Designing a minibinder against a ricin B lectin domain-containing protein

One lysine stands apart at the binding site of this ricin B lectin domain-containing protein from Bacillales: it is the only site residue in a helix. The rest lie on strands, rich in phenylalanine and methionine, and in loops that mix prolines with polar residues.

Target sequence, possibly one domain of the protein: MNTLNWIQSDVYEEMEKAPIGKLKMILGLWIDGKTYWMENRSKEVFPEENISVQIKKESIHSKVSYFRSYITNHADKPRTVKLLLQHRHEYSCREHFSFISPAENVIFHMADSKLFLVNGQLNGKKMEECTIQPYWNIYSDQIWTCRKKGILKYHPMAKGNATSVFSLDAVFDGRGTIEGESWIVRGDSKSEILQYNSLLIGNV

Starting binder, a helical design of 71 residues: MSEEGKTPEEQEKERREQRKKKLKKWIKIAEENIEELEEDQKEKPTKAIKMALEFQREDLEEYKEELKELE

This is the structural model for those sequences.
């Protein structure tokens, strides 16, 4: 047994790699047909694109992971950048499901008996394009209807290695910073997590 | 591109038709998802499948009710 991992990893695993009951958010950008994923970084500069990104996680409730994402355009030209929000469990299992609920305009994730909801918005615009995919598709053309236009392939459900991606458009008139927000809600029932989602949408 | 020249009544009709079209699509998707999940439940019932079925069936009922109100 690795003694160093025993002491530090028990704390880390409980906080960062909680067993099956924890979803992970990974931020990405789509810029002119190219996709960039930040993985586990909270700040990144993309010099060739003149874009920088910063993520702030806020602890607003024990059942809510809330993220503010700041995208800065350093170029003196108009452009549209798509903020991509990927959510998946730290490791896959056959009992992991995810699906889109158009009625509620949310994405649900389920693992064993744990229930999650993910959502987001930017400049008053709600989640529009989303896809649920097996994890092995995330870094391929399989998630796109049209990668050149940044149009995600509507795919409403996946099982096992289910990963969700939705996009929010950041439209720049020139140099400036735009803020997106997103959240993961954890809970024991559909009504509970939808209630938190309502409060988060309504406070914008 | 602006949709200039349309009256408020024409705009409302278009929104209503677009909503009906979305509901019909969502109904079809929900029915397909339910069928797949019911097959999964027969093979290996789990708590996650049970929750997913419940959510899909609730959404389906809501879609059907709204579509009925628009027709």
């Amino acid at each position: 047994m690795n003694t160093l991992n025993w002491i530090q990893s028990d704390v880390y695993e409980e906080m960062e790699k909680a067993p099956i009951g924890k979803l992970k958010m990974i931020l990405g950008l789509w810029i002119d047909g190219k996709t960039y994923w930040m993985e586990n970084r909270s700040k990144e500069v993309f010099p060739e694109e003149n874009i920088s990104v910063q993520i702030k996680k806020e602890s607003i409730h024990s059942k809510v992971s809330y993220f503010r994402s700041y995208i800065t355009n350093h170029a003196d030209k108009p452009r549209t950048v798509k903020l991509l929000l990927q959510h998946r469990h730290e490791y896959s299992c056959r009992e992991h499901f995810s699906f889109i609920s158009p009625a509620e305009n949310v994405i649900f994730h389920m693992a064993d008996s744990k229930l999650f909801l993910v959502n987001g918005q930017l400049n008053g615009k709600k989640m529009e394009e989303c896809t649920i995919q097996p994890y092995w598709n995330i870094y391929s053309d399989q998630i796109w209807t049209c990668r050149k236009k940044g149009i995600l392939k509507y795919h409403p459900m996946a099982k096992g290695n289910a990963t969700s991606v939705f996009s929010l458009d950041a439209v720049f008139d020139g140099r400036g910073t735009i803020e997106g927000e997103s959240w993961i809600v954890r809970g024991d029932s559909k009504s509970e997590i939808l209630q938190y989602n309502s409060l988060l949408i309504g406070n914008v | 591109m602006s949709e200039e020249g349309k009256t408020p009544e024409e705009q409302e009709k278009e929104r209503r038709e677009q909503r009906k079209k979305k509901l019909k699509k969502w109904i079809k998707i929900a029915e397909e998802n339910i069928e797949e999940l019911e097959e999964d439940q027969k093979e290996k019932p789990t708590k996650a499948i049970k929750m997913a079925l419940e959510f899909q069936r609730e959404d389906l009922e809501e879609y059907k009710e709204e579509l009925k109100e628009l027709e």

All structures and binding outcomes here are computational estimates, and none has been measured. Each variant is built on, and compared with, the working design, meaning the best so far. At first this is the starting binder, for which the prediction finds no reliable placement on the target.

Changing methionine 51 to leucine, in the binder's second helix, leaves the ranking essentially unchanged. One hydrophobic side chain replaces another, and neither version docks convincingly, so there are no contacts to compare. Met51 stays.

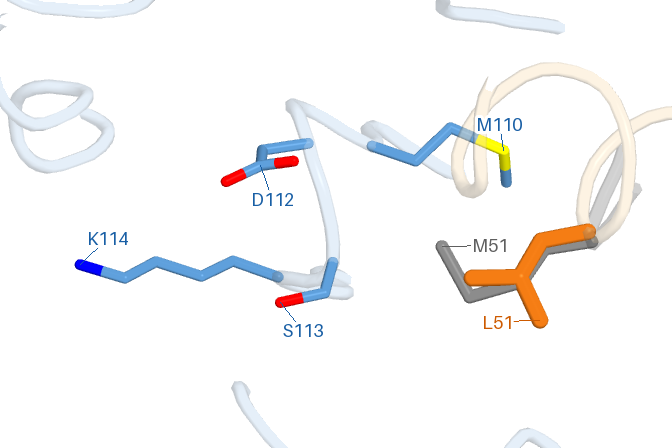
Methionine 51 to leucine near target Met110, Asp112, Ser113 and Lys114, with the old side chain gray, the new one orange and target residues blue. Throughout, dashed lines are the polar contacts of just the one model drawn; the text counts only contacts that most of the models share.

Further along that helix, tyrosine 63 to tryptophan ranks worse. The larger ring leaves the binder's position just as uncertain, and contacts cannot explain the drop.

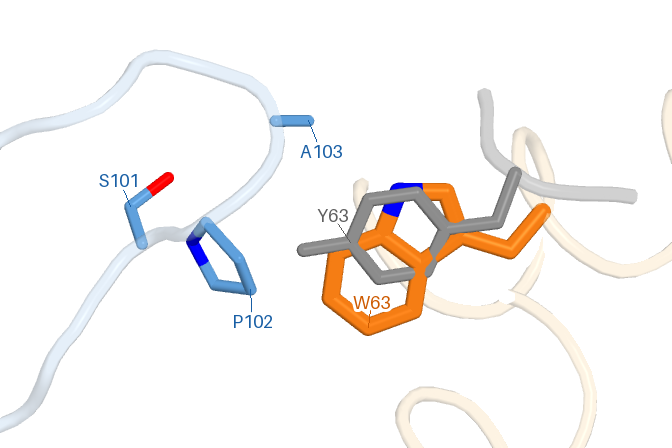
Tyrosine 63 to tryptophan, with target Ser101, Pro102 and Ala103.

Tyrosine 63 to arginine also scores below the working design. A long, positively charged side chain brings no dependable binding mode either, so Tyr63 remains.

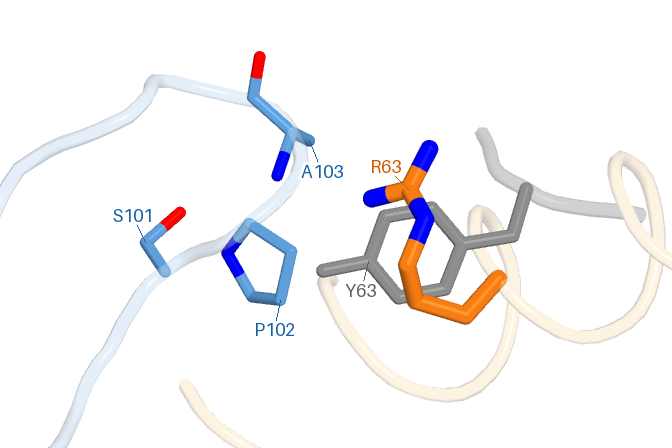
Tyrosine 63 to arginine, with target Ser101, Pro102 and Ala103.

In the binder's first helix, aspartate 40 to tyrosine is expected to enhance affinity. A well-defined complex now appears, with Tyr40 resting against target Phe97 and Lys159. An aromatic ring can cover both a phenylalanine and the hydrocarbon stem of a lysine, which a short carboxylate cannot, and this plausibly helps settle the binder. Tyr40 enters the working design.

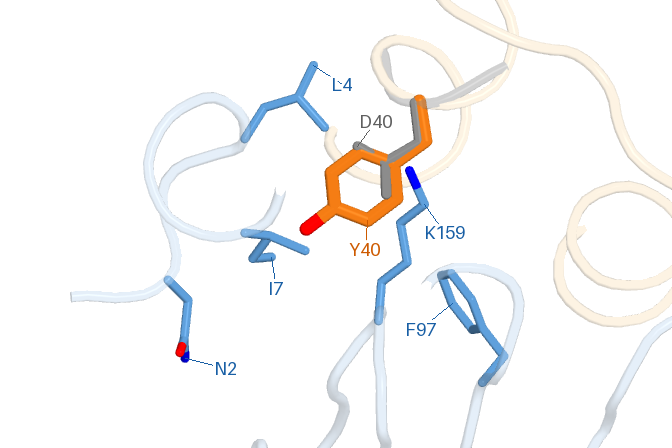
Aspartate 40 to tyrosine, the old binder laid onto the new pose, with target residues including Phe97 and Lys159.

Pairing glutamate 36 to methionine with phenylalanine 55 to tyrosine ranks far worse. Beforehand, binder Glu36 lies against target Met157, and Phe55 on the second helix nestles among target Phe99, Phe108, Met110, Leu115 and the helical Lys190. Afterwards the complex is no longer predicted with confidence. A hydroxyl may be costly to bury in such a greasy pocket, though either mutation could be responsible. Both are dropped.

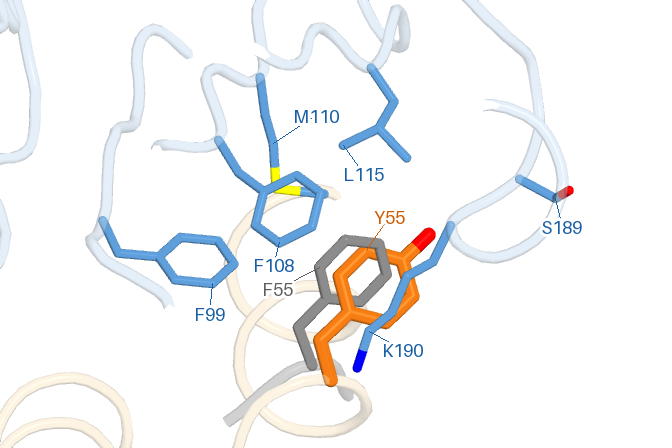
Phenylalanine 55 to tyrosine, with target residues including Phe99, Phe108, Met110, Leu115 and Lys190.

Returning tyrosine 40 to aspartate while changing tyrosine 63 to leucine scores about level with the working design. Asp40 trades the ring's packing for a salt bridge to target Lys159. Leu63 touches target Pro102 as well as Ala103, where tyrosine reached only the alanine. Binder Asp59 exchanges its salt bridge to target Lys190 for contact with Ser101 and Ala103, and binder Met51 leaves target Ser113. This variant is simply the starting binder plus Leu63, so leucine evidently offers another route to a defined complex. The working design is unchanged.

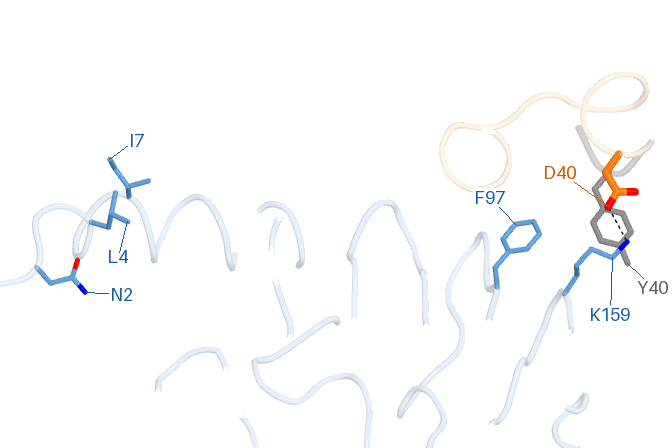
Tyrosine 40 to aspartate, with target residues including Phe97 and Lys159.

The combination of tyrosine 40 to lysine and glutamine 56 to leucine is predicted to reduce affinity. Binder Tyr40 had covered target Phe97 and Lys159, and Gln56, on the second helix, had leaned on target Phe99; now the placement becomes unreliable. Losing the ring and putting a positive charge near Lys159 could both hurt, but the effect of Leu56 cannot be separated out. Neither is kept.

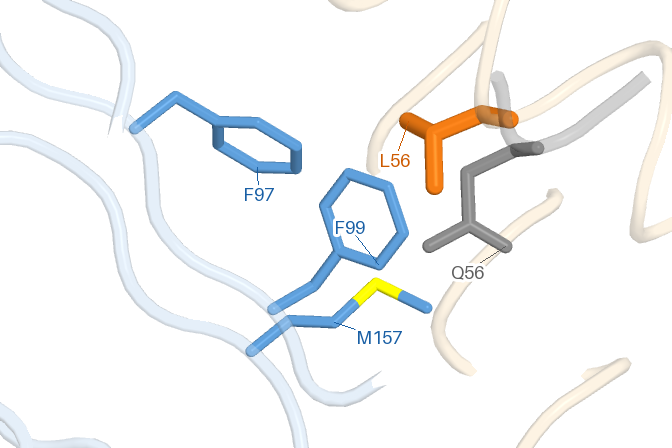
Glutamine 56 to leucine, with target Phe97, Phe99 and Met157.

With tyrosine 40 to aspartate and alanine 52 to leucine, the binder scores far below the working design. Both original residues touch target Phe97, and without them no convincing complex forms. Ala52 sits on the second helix, close enough for a lone methyl group to reach the target, so leucine may crowd the interface, on top of the loss of Tyr40. The variant is set aside.

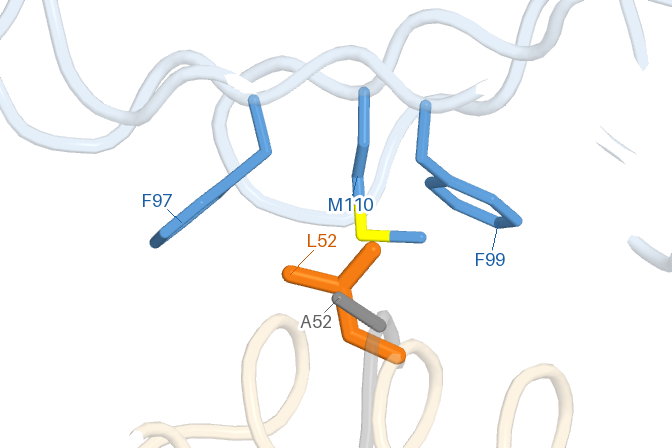
Alanine 52 to leucine, with target Phe97, Phe99 and Met110.

Isoleucine 29 to asparagine, together with tyrosine 63 to leucine, ranks far better. On the first helix, Ile29 touched target Tyr154 and Pro156, while Asn29 keeps only the proline. Leu63 again adds target Pro102 to its contact with Ala103. Binder Asp59 again leaves target Lys190 for Ser101 and Ala103, this time also hydrogen bonding to the Ala103 backbone. A compact leucine may let the helix sit closer to this loop, although Asn29 could share the credit. Both mutations join Tyr40 in the working design.

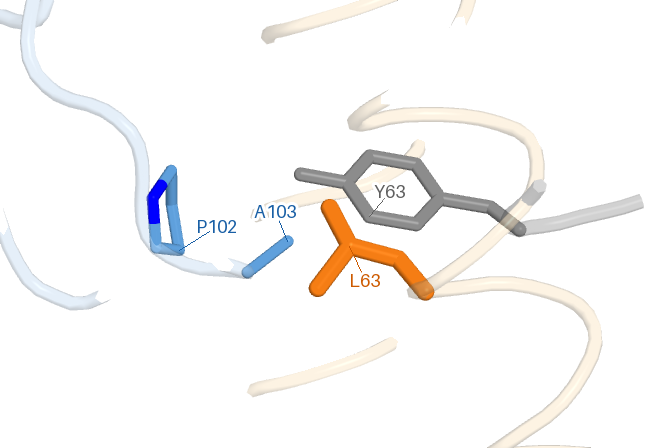
Tyrosine 63 to leucine, with target Pro102 and Ala103.

Tryptophan 26 to glycine with glutamate 58 to tryptophan is expected to reduce affinity sharply. Trp26, on the first helix, covers target Pro102, which glycine hardly reaches; glycine also tends to destabilize helices. On the second helix, Trp58 lies against target Lys190 but cannot replace the salt bridge made by Glu58. Binder Ala52 and Gln56 gain contacts while Asn29, Ala48 and Met51 lose some. Either mutation could account for the decline, and both are discarded.

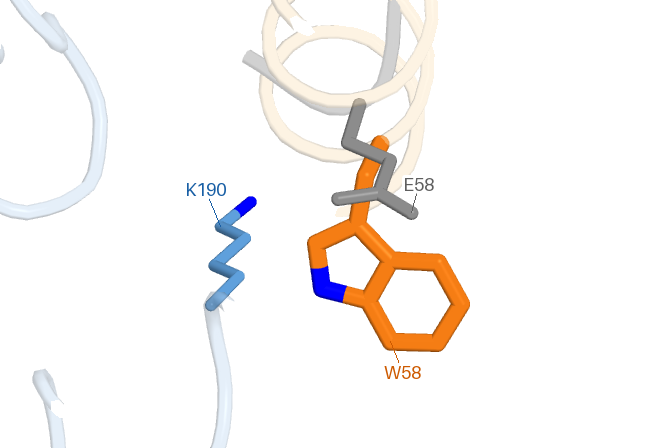
Glutamate 58 to tryptophan, with target Lys190.

On its own, phenylalanine 55 to tryptophan ranks far worse. Phenylalanine fills the pocket lined by target Phe99, Phe108, Met110, Leu115 and Lys190, whereas tryptophan leaves the binder without a trustworthy placement. The double ring is probably the wrong size or shape, and Phe55 stays.

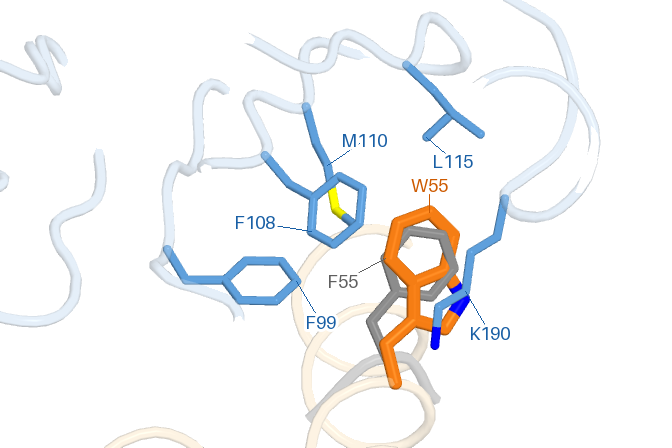
Phenylalanine 55 to tryptophan, with target Phe99, Phe108, Met110, Leu115 and Lys190.

A variant carrying aspartate 59 to valine and glutamate 62 to lysine, both on the second helix, scores far below the working design. Val59 touches target Ser101, Pro102 and Ala103 but cannot make aspartate's hydrogen bonds to Ser101 and the Ala103 backbone. Lys62 still touches Ala103 and turns a like-charge approach to target Glu104 into a salt bridge. Binder Met51 and Ala52 also shift their contacts. An exposed salt bridge often contributes little, and the lost hydrogen bonds may well outweigh it. Neither mutation is retained.

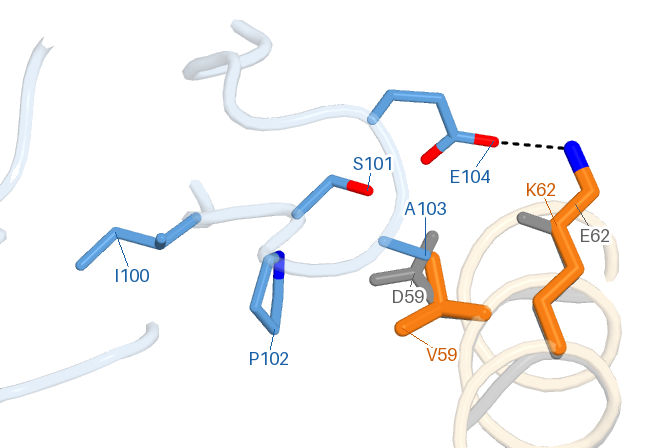
Aspartate 59 to valine and glutamate 62 to lysine, with target Ile100 through Glu104.

Glutamine 56 to phenylalanine brings a large drop in predicted affinity. The ring keeps glutamine's contact with target Phe99 and adds Met157. However, binder Asn29, Glu36 and Tyr40 lose their contacts with target Pro156, Met157 and Phe97, respectively. All lie on the first helix, suggesting that the added bulk props that helix away from the surface. The mutation is rejected.

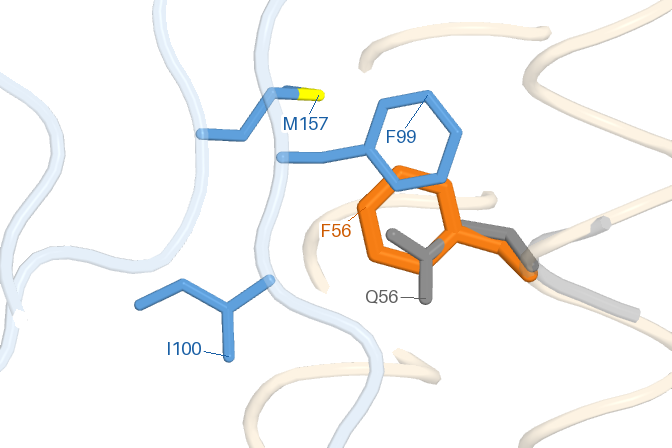
Glutamine 56 to phenylalanine, with target Phe99, Ile100 and Met157.

Making phenylalanine 55 to leucine alongside glutamine 56 to serine ranks far worse. Leu55 keeps target Phe99 and Lys190 but misses Phe108, Met110 and Leu115, and Ser56 only grazes Phe99. Binder Met51 and Glu62 find new partners, while Asn29 and Ala48 lose contacts and binder Lys44 loses its salt bridge to target Glu95. Together the smaller side chains seem to underfill the center of the interface, and neither is carried forward.

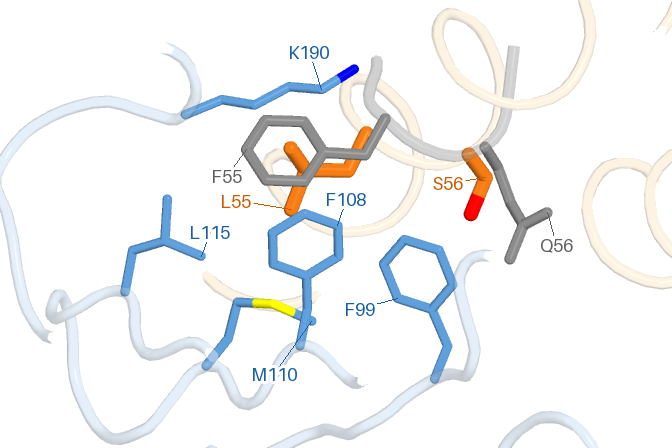
Phenylalanine 55 to leucine and glutamine 56 to serine, with target Phe99, Phe108, Met110, Leu115 and Lys190.

Asparagine 29 to histidine plus glutamine 56 to asparagine scores above the working design. His29 keeps target Pro156 and regains Tyr154, both good partners for a flat ring. Asn56, though shorter than glutamine, still rests on target Phe99. A backbone hydrogen bond between binder Ala48 and target Asp112 disappears. The gain cannot be assigned to either mutation alone, and both are kept.

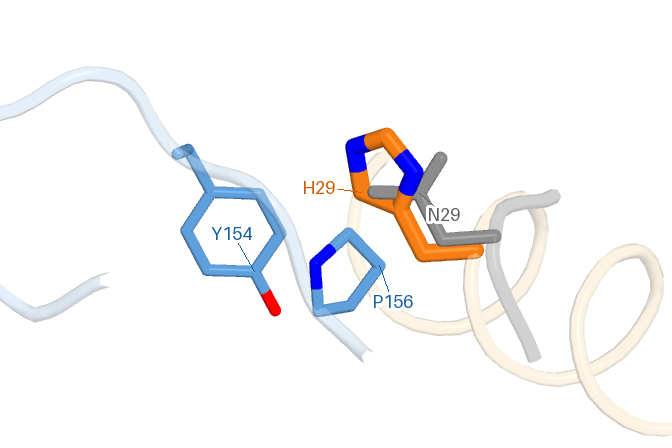
Asparagine 29 to histidine, with target Tyr154 and Pro156.

The best design overall therefore differs from the start by His29, Tyr40, Asn56 and Leu63. It ranks far better than the starting binder and has a confidently predicted interface.

Final sequence: MSEEGKTPEEQEKERREQRKKKLKKWIKHAEENIEELEEYQKEKPTKAIKMALEFNREDLEELKEELKELE

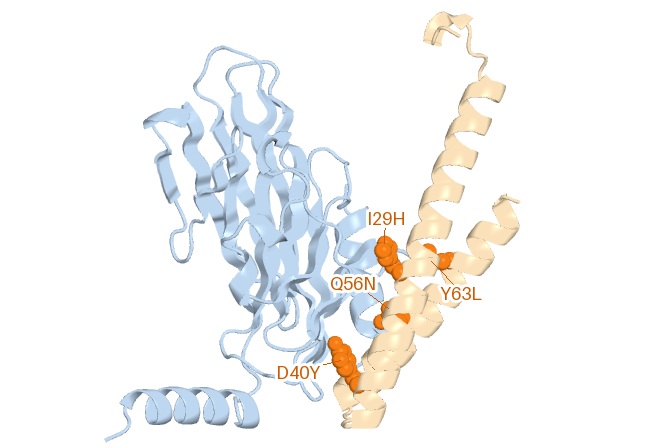
The final complex, with the target pale blue, the binder pale orange and the side chains that differ from the start as orange spheres.

For this target, the predictions favor phenylalanine at binder position 55, in the pocket around target Phe99, Phe108, Met110 and Leu115. Tryptophan there fares badly, as do the paired variants containing tyrosine or leucine. Nearby, they favor a small Ala52 and a modest amide at position 56, where a bulky ring is best avoided even though it adds contact.

Around this center, the preferred design lays rings on target side chains: Tyr40 on Phe97 and Lys159, His29 on Tyr154 and Pro156, and Trp26 on Pro102. At the target's Pro102 and Ala103, the predictions favor Leu63 over larger or charged residues, with binder Asp59 supplying hydrogen bonds beside it. Binder Glu58 and Lys44 pair with target Lys190 and Glu95. Support is firmest for Phe55, Tyr40, Leu63 and the limit on bulk at position 56; the other preferences rest on paired mutations or on modelled contacts alone.